The target is a bacterial L,D-TPase catalytic domain-containing protein, shown here as a sequence that may be a single domain of it.

Target sequence: MWTRTRQTALPALLFAGLAACTADPYLEPLPRDDAGNAEASASQSAGQGTDQAEARKALLPRLADKVIVDKGRRQLHLVDDGQVFLTFKVALGSKPSGPKRAEGDGRTPEGSYVLDWRNPDSRFYRSIHISYPSPGDIRRARREGVDPGDNIMIHGLPADFEWMGRSHALTDWTEGCIAVTNEEMDLIWKSVPPGTPIEIRP

Starting nanobody, numbered sequentially along the chain: EVQLVESGGGLVQAGGSLRLFCAASGFTSDSLFSAWLRQAPGKRREWVALIFDNGILDYADSVKDRFTISRDNAKNTVSLQMNSLKPEDTAIYFCARLMRDLRALWGQGTQVTVSS

All structures and binding effects here are model predictions, so experiments might show something different.

What happens when two changes are made in the nanobody's CDR2, phenylalanine 52 to serine and aspartate 58 to tyrosine? The variant is predicted to bind far worse than the starting design, which remains the working design. Originally, Phe52 lies against the target's Met164, Leu170 and Thr171, while Asp58 hydrogen-bonds to the target's Ser167 and touches Leu170. The variant cannot be placed reliably, so its contacts are unknown. Losing an aromatic ring from a largely nonpolar patch could be costly, as could crowding a small polar site with tyrosine, but the pair does not separate these effects.

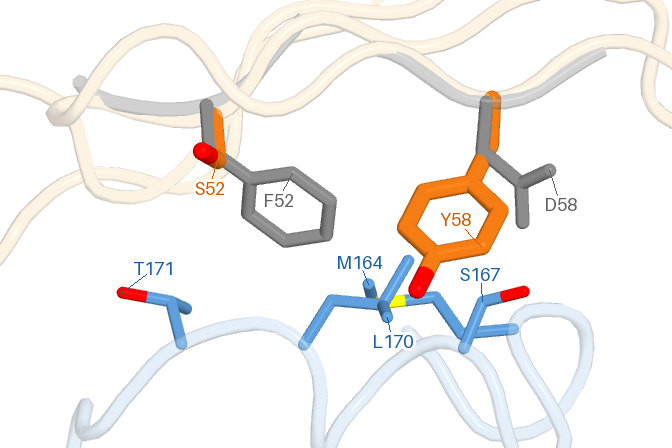
Phenylalanine 52 to serine and aspartate 58 to tyrosine, overlaid on the earlier pose, with old side chains in gray, new ones in orange and the target's Met164, Ser167, Leu170 and Thr171 in blue. Each close-up shows one of several predicted models, with close polar atoms joined by dashes; the text counts only contacts that most of the models share.

How does isoleucine 56 to tyrosine, also in CDR2, fare? Predicted affinity is lower, and Ile56 stays. The isoleucine rests against Leu170 in a target loop, a natural pairing of two aliphatic side chains. With tyrosine there is no dependable model of the complex. A plausible reading is that the long ring and its hydroxyl fit poorly in a space suited to something more compact.

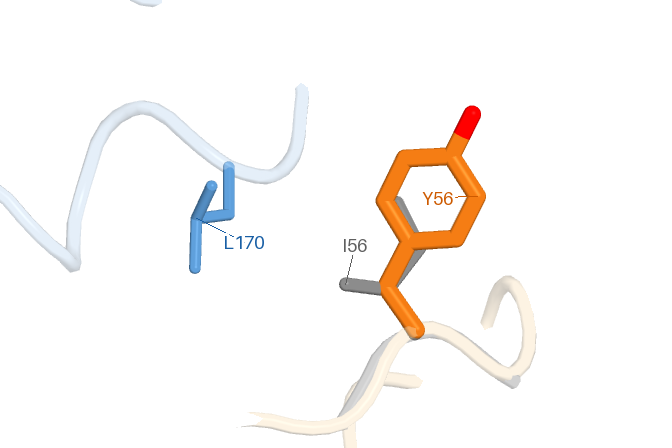
Isoleucine 56 to tyrosine, overlaid on the earlier pose beside the target's Leu170.

What does arginine 100 to asparagine do in CDR3? Predicted binding is about the same, and the change is not adopted. Neither side chain keeps a consistent contact with the target. Exchanging a long, positive residue for a short, neutral one probably matters little because this pose does not rely on it.

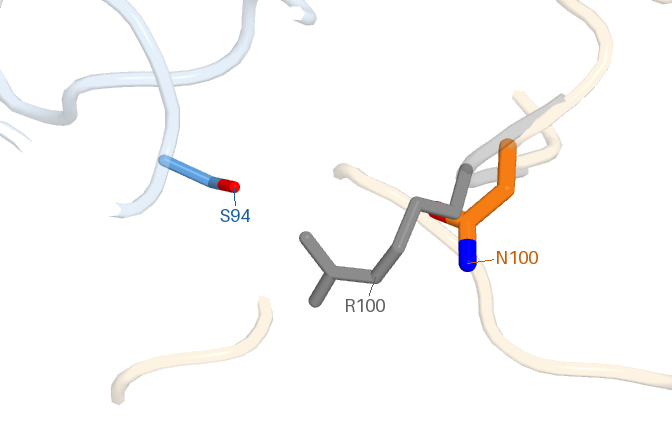
Arginine 100 to asparagine, shown with the target's Ser94.

What follows from leucine 50 to tyrosine, at the start of CDR2? This variant is a much poorer predicted binder and is set aside. Leu50 meets Trp163, on a target helix, which is also contacted by the nanobody's Phe33 and Ala35 and its framework residues Leu37, Trp47 and Trp106. No trustworthy pose emerges for the variant. With so many neighbors around the target's tryptophan, there may be no room for a larger, more polar side chain.

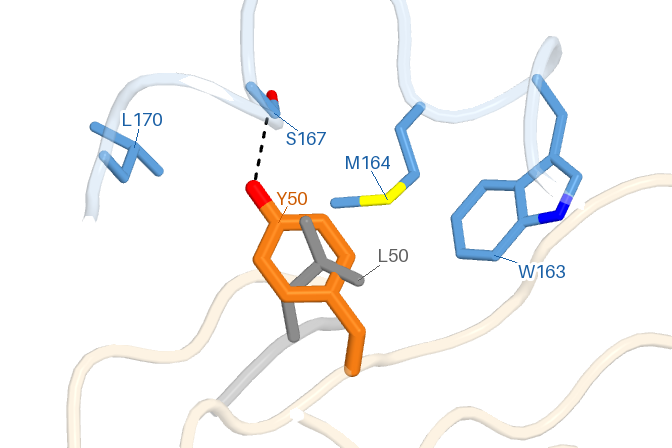
Leucine 50 to tyrosine, shown with the target's Trp163, Met164, Ser167 and Leu170.

And leucine 32 to threonine, in CDR1? Predicted affinity is essentially unchanged, so the working design keeps its leucine. Both residues lie against the target's Trp173. Threonine is smaller and more polar but still offers a methyl group to the ring, which suggests that this contact does not need a large hydrophobic side chain.

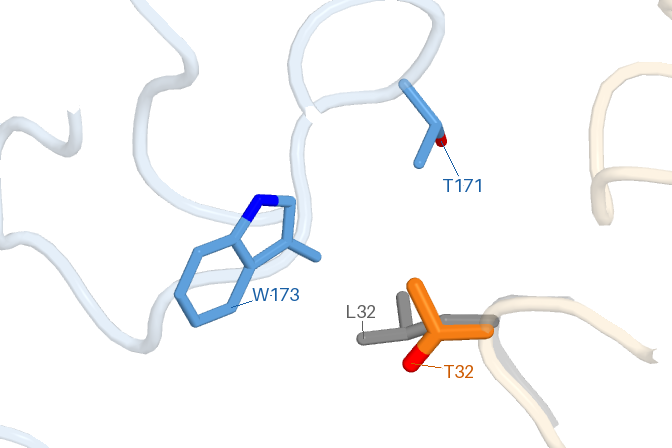
Leucine 32 to threonine near the target's Thr171 and Trp173, with the old binder overlaid on the new pose.

How does the nanobody respond to aspartate 58 to methionine together with arginine 100 to histidine? It is predicted to bind far more weakly, and neither change is kept. The variant's position on the target is too uncertain to read contacts from. Methionine is a poor substitute for the carboxylate that hydrogen-bonds to the target's Ser167, whereas Arg100 has no lasting contact to lose and has already tolerated asparagine. Position 58 is therefore the likelier cause, although a harmful effect of histidine cannot be excluded.

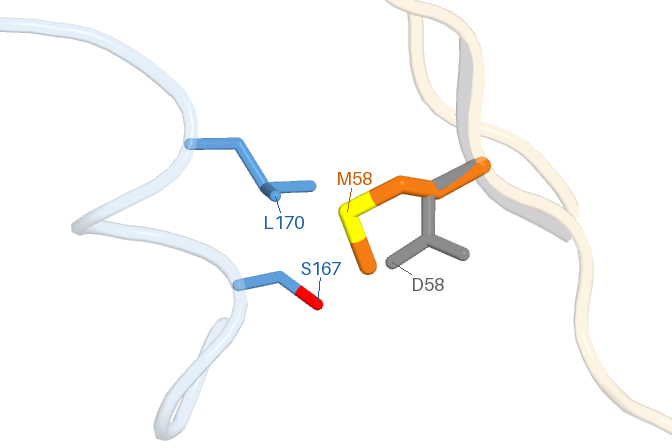
Aspartate 58 to methionine, overlaid on the earlier pose beside the target's Ser167 and Leu170.

What about aspartate 58 to glutamate on its own? The variant is predicted to bind about as well as the working design, which retains Asp58. Glu58 still touches the target's Leu170 but loses the hydrogen bond to Ser167, and the nanobody's Phe52 now contacts that serine. The hydrogen bond itself thus appears dispensable. An acidic or strongly polar side chain may be what suits this spot, though tyrosine and methionine have only been seen alongside other changes.

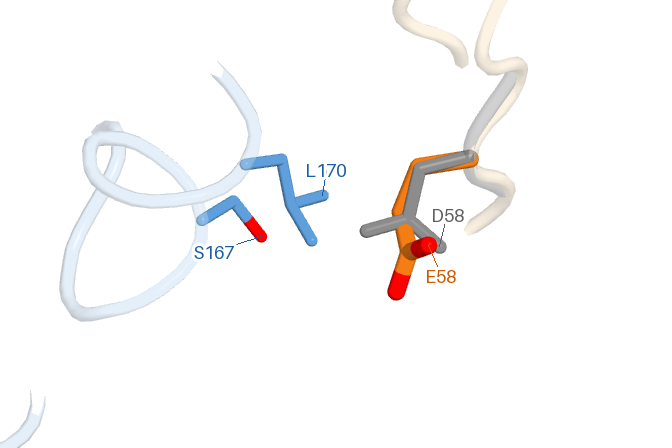
Aspartate 58 to glutamate near the target's Ser167 and Leu170, with the old binder overlaid on the new pose.

What is the effect of leucine 50 to asparagine? Predicted affinity is far lower, and Leu50 stays. The leucine's contact with the target's Trp163 gives way to a complex that cannot be modelled with confidence. Asparagine is close to leucine in size, so bulk cannot explain both results at this position. Taken with tyrosine, it suggests that the site needs leucine's nonpolar surface as well as its shape.

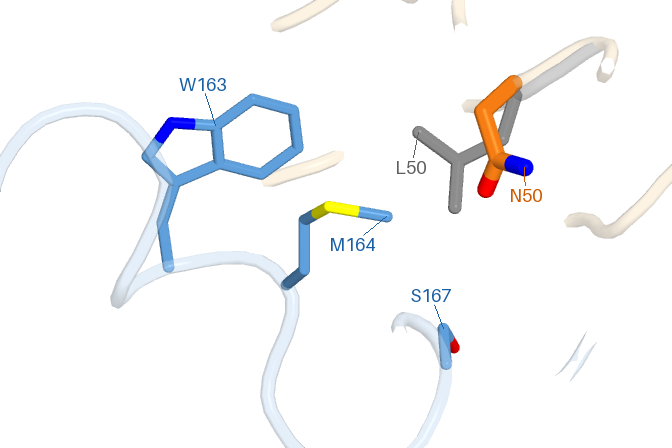
Leucine 50 to asparagine, overlaid on the earlier pose beside the target's Trp163, Met164 and Ser167.

Where does aspartate 53 to serine, in CDR2, leave the design? Predicted binding hardly moves, and the change is not carried forward. Asp53 only grazes the target's Thr171, and Ser53 has no regular partner, while the neighboring Asn54 gains a hydrogen bond to Thr171. Position 53 seems peripheral, and the new bond brings no evident net benefit.

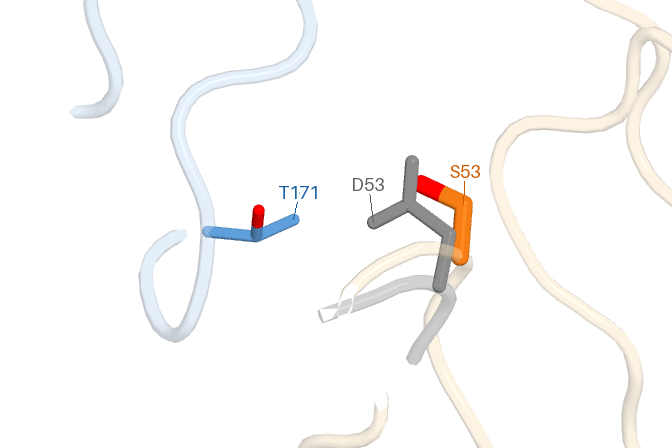
Aspartate 53 to serine, shown with the target's Thr171.

What comes of leucine 102 to aspartate, in CDR3? The variant is predicted to bind better and becomes the working design. Leu102 touches the target's Phe124 and Trp173, while Asp102 keeps only Phe124. Elsewhere, the nanobody's Phe52 gains a contact with the target's His168, Asn54 hydrogen-bonds to Thr171, and Leu50 loses its contact with Trp163. A carboxylate is not an obvious partner for a phenyl ring, so the benefit may come from the interface settling differently. The contacts at position 102 do not explain it.

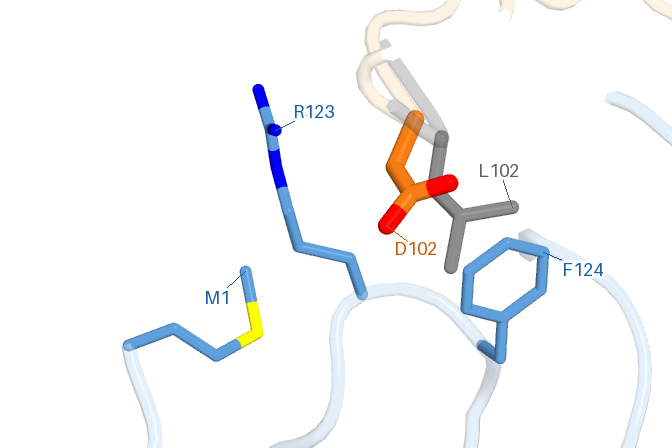
Leucine 102 to aspartate, shown with the target's Arg123 and Phe124, with the old binder overlaid on the new pose.

How does isoleucine 56 to valine turn out on this background? Predicted affinity is higher, and Val56 joins Asp102 in the working design. Ile56 by now only brushes the target's Leu170 and Thr171, but valine sits against both as the nanobody moves on the target. Valine keeps the branched, nonpolar character with one carbon fewer, which may let CDR2 come closer. A preference for compact side chains would also account for the earlier tyrosine result.

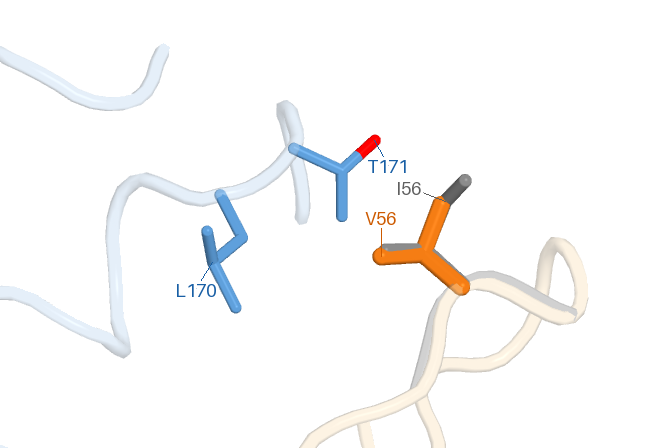
Isoleucine 56 to valine near the target's Leu170 and Thr171, with the old binder overlaid on the new pose.

What happens with phenylalanine 27 to aspartate, in CDR1? The variant is predicted to bind much worse and is dropped. Neither residue holds a persistent contact with the target, yet the binding pose moves, so direct contacts do not account for the loss. Phenylalanine at this position often tucks into a nanobody's own fold, and a charge there might unsettle CDR1, which carries the interface residues Leu32 and Phe33.

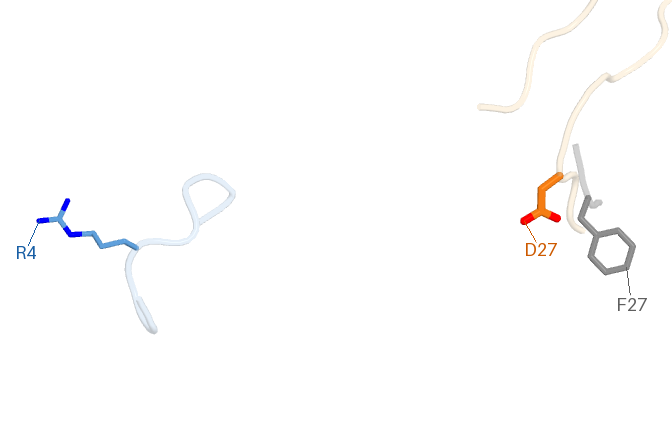
Phenylalanine 27 to aspartate, shown with the target's Arg4.

And phenylalanine 27 to isoleucine? Predicted affinity stays about level, and Phe27 is retained. Again the pose moves and neither side chain engages the target consistently. The contrast with aspartate suggests that this position needs hydrophobic bulk, perhaps to support the loop, but does not need an aromatic ring.

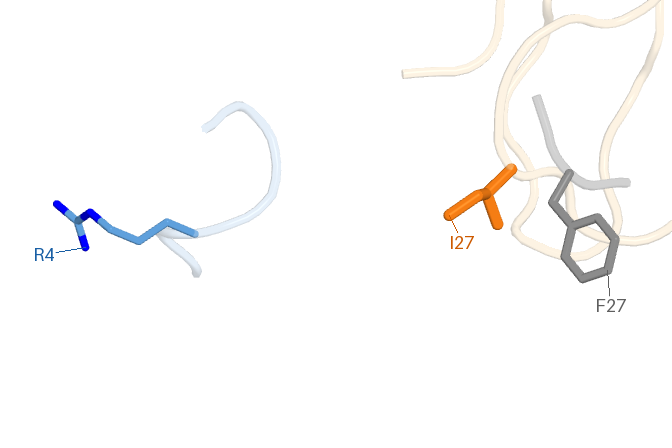
Phenylalanine 27 to isoleucine, shown with the target's Arg4.

What does aspartate 102 to isoleucine do? The variant is a comparable predicted binder, so Asp102 remains. Both residues contact the target's Phe124, although the nanobody sits somewhat differently. Since a nonpolar residue serves about as well as an acidic one, the earlier gain over leucine is hard to attribute to charge. Side-chain shape or loop conformation may matter more.

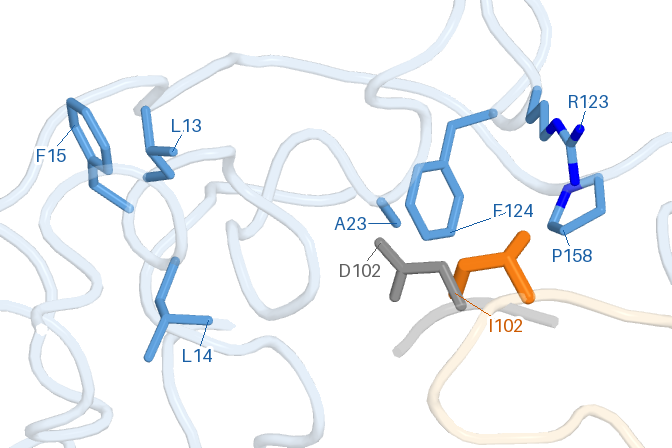
Aspartate 102 to isoleucine, shown with target residues including Arg123, Phe124 and Pro158.

How does alanine 104 to threonine, toward the end of CDR3, fare? This variant is predicted to bind more tightly, and Thr104 enters the working design. Both alanine and threonine lie against the target's Asp160 and Phe161, with some movement of the pose. The partners are the same, so the gain may reflect a fuller fit. Threonine adds a methyl group and a hydroxyl, a reasonable match for a surface that is part aromatic and part charged.

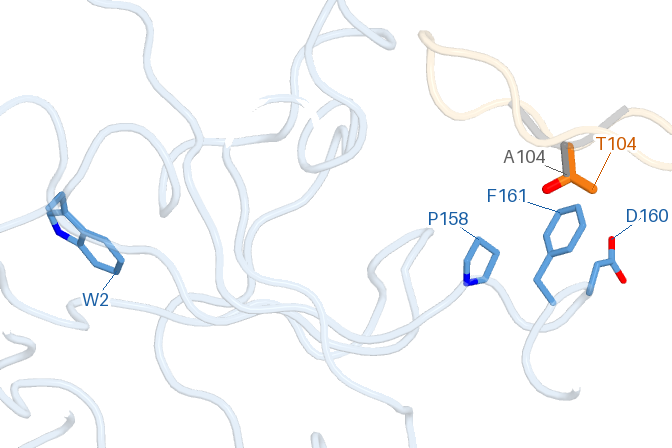
Alanine 104 to threonine, shown with the target's Pro158, Asp160 and Phe161.

What results from pairing leucine 32 to lysine with arginine 100 to glycine? The variant is a better predicted binder, and both changes are carried forward. Going in, Leu32 touches the target's Trp173, and Arg100 has come to form a salt bridge with the target's Glu175. Afterward the pose adjusts, Lys32 reaches both Trp173 and Glu175, and Gly100 has only slight contact with the glutamate. Lysine can lay its hydrocarbon stem along a ring while bringing positive charge near an acid, and glycine may give it room or relax CDR3. Neither change can be credited alone.

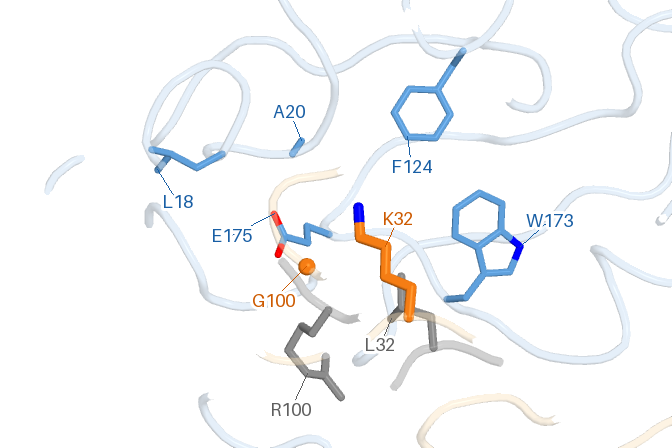
Leucine 32 to lysine and arginine 100 to glycine, shown with the target's Phe124, Trp173 and Glu175.

What about asparagine 54 to aspartate combined with glycine 100 to arginine? There is no clear difference in predicted binding, and the working design stands. Asp54 touches and hydrogen-bonds to the target's Thr171 just as Asn54 does. Arg100 regains its salt bridge with the target's Glu175, but Lys32 loses contact with that residue, and the nanobody's Asp101 loses a backbone hydrogen bond to the target's Arg123. The two positive side chains may compete for the same glutamate, so that gains and losses cancel.

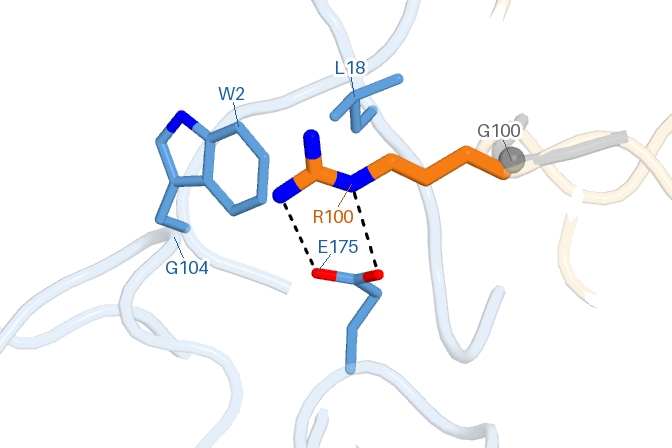
Glycine 100 to arginine, shown with target residues including Glu175.

The best design overall carries Lys32, Val56, Gly100, Asp102 and Thr104. It is predicted to bind far better than the starting nanobody, and its interface is modelled with confidence.

Final sequence: EVQLVESGGGLVQAGGSLRLFCAASGFTSDSKFSAWLRQAPGKRREWVALIFDNGVLDYADSVKDRFTISRDNAKNTVSLQMNSLKPEDTAIYFCARLMGDDRTLWGQGTQVTVSS

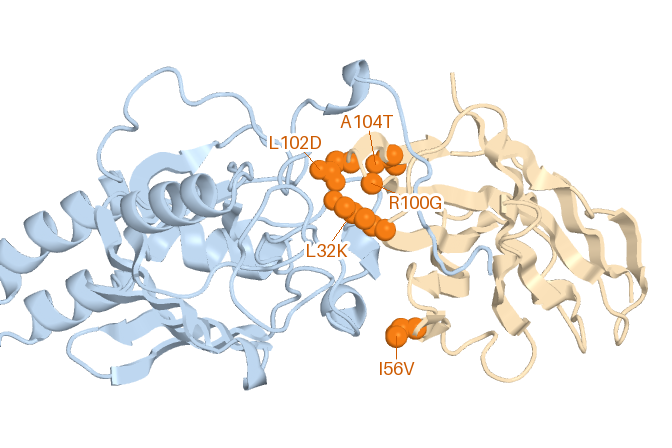
The whole final complex, with the target in pale blue, the nanobody in pale orange and the side chains that differ from the start as orange spheres.

For this target, the predictions favor a binder that covers its exposed aromatic and nonpolar residues with well-fitted hydrophobic side chains. The nanobody's Ala35, Leu37, Trp47 and Leu50 surround the target's Trp163, with Leu50 back in contact in the final model. Phe33, Phe52, Ala96 and Leu98 together cover the target's Phe124, Phe161, Met164, His168 and Trp173. Of these binder positions, only 50 has been varied alone, and there the predictions clearly favor leucine.

Around that core, they favor compact valine at 56 against the target's Leu170 and Thr171, and threonine at 104 against Asp160 and Phe161, where Trp106 also hydrogen-bonds to Asp160. They accept an acidic residue at 58 near the target's Ser167, asparagine or aspartate at 54 for Thr171, and aspartate or isoleucine at 102 beside Phe124. Lysine at 32, paired with glycine at 100, suits the target's Trp173 and Glu175, with no evident gain from a second positive residue there.

The predictions argue against tyrosine or asparagine at 50, tyrosine at 56, and aspartate at 27, even though that position makes no stable contact with the target. Serine at 52 and tyrosine or methionine at 58 are also best avoided, with the caution that each appears only in a pair of changes.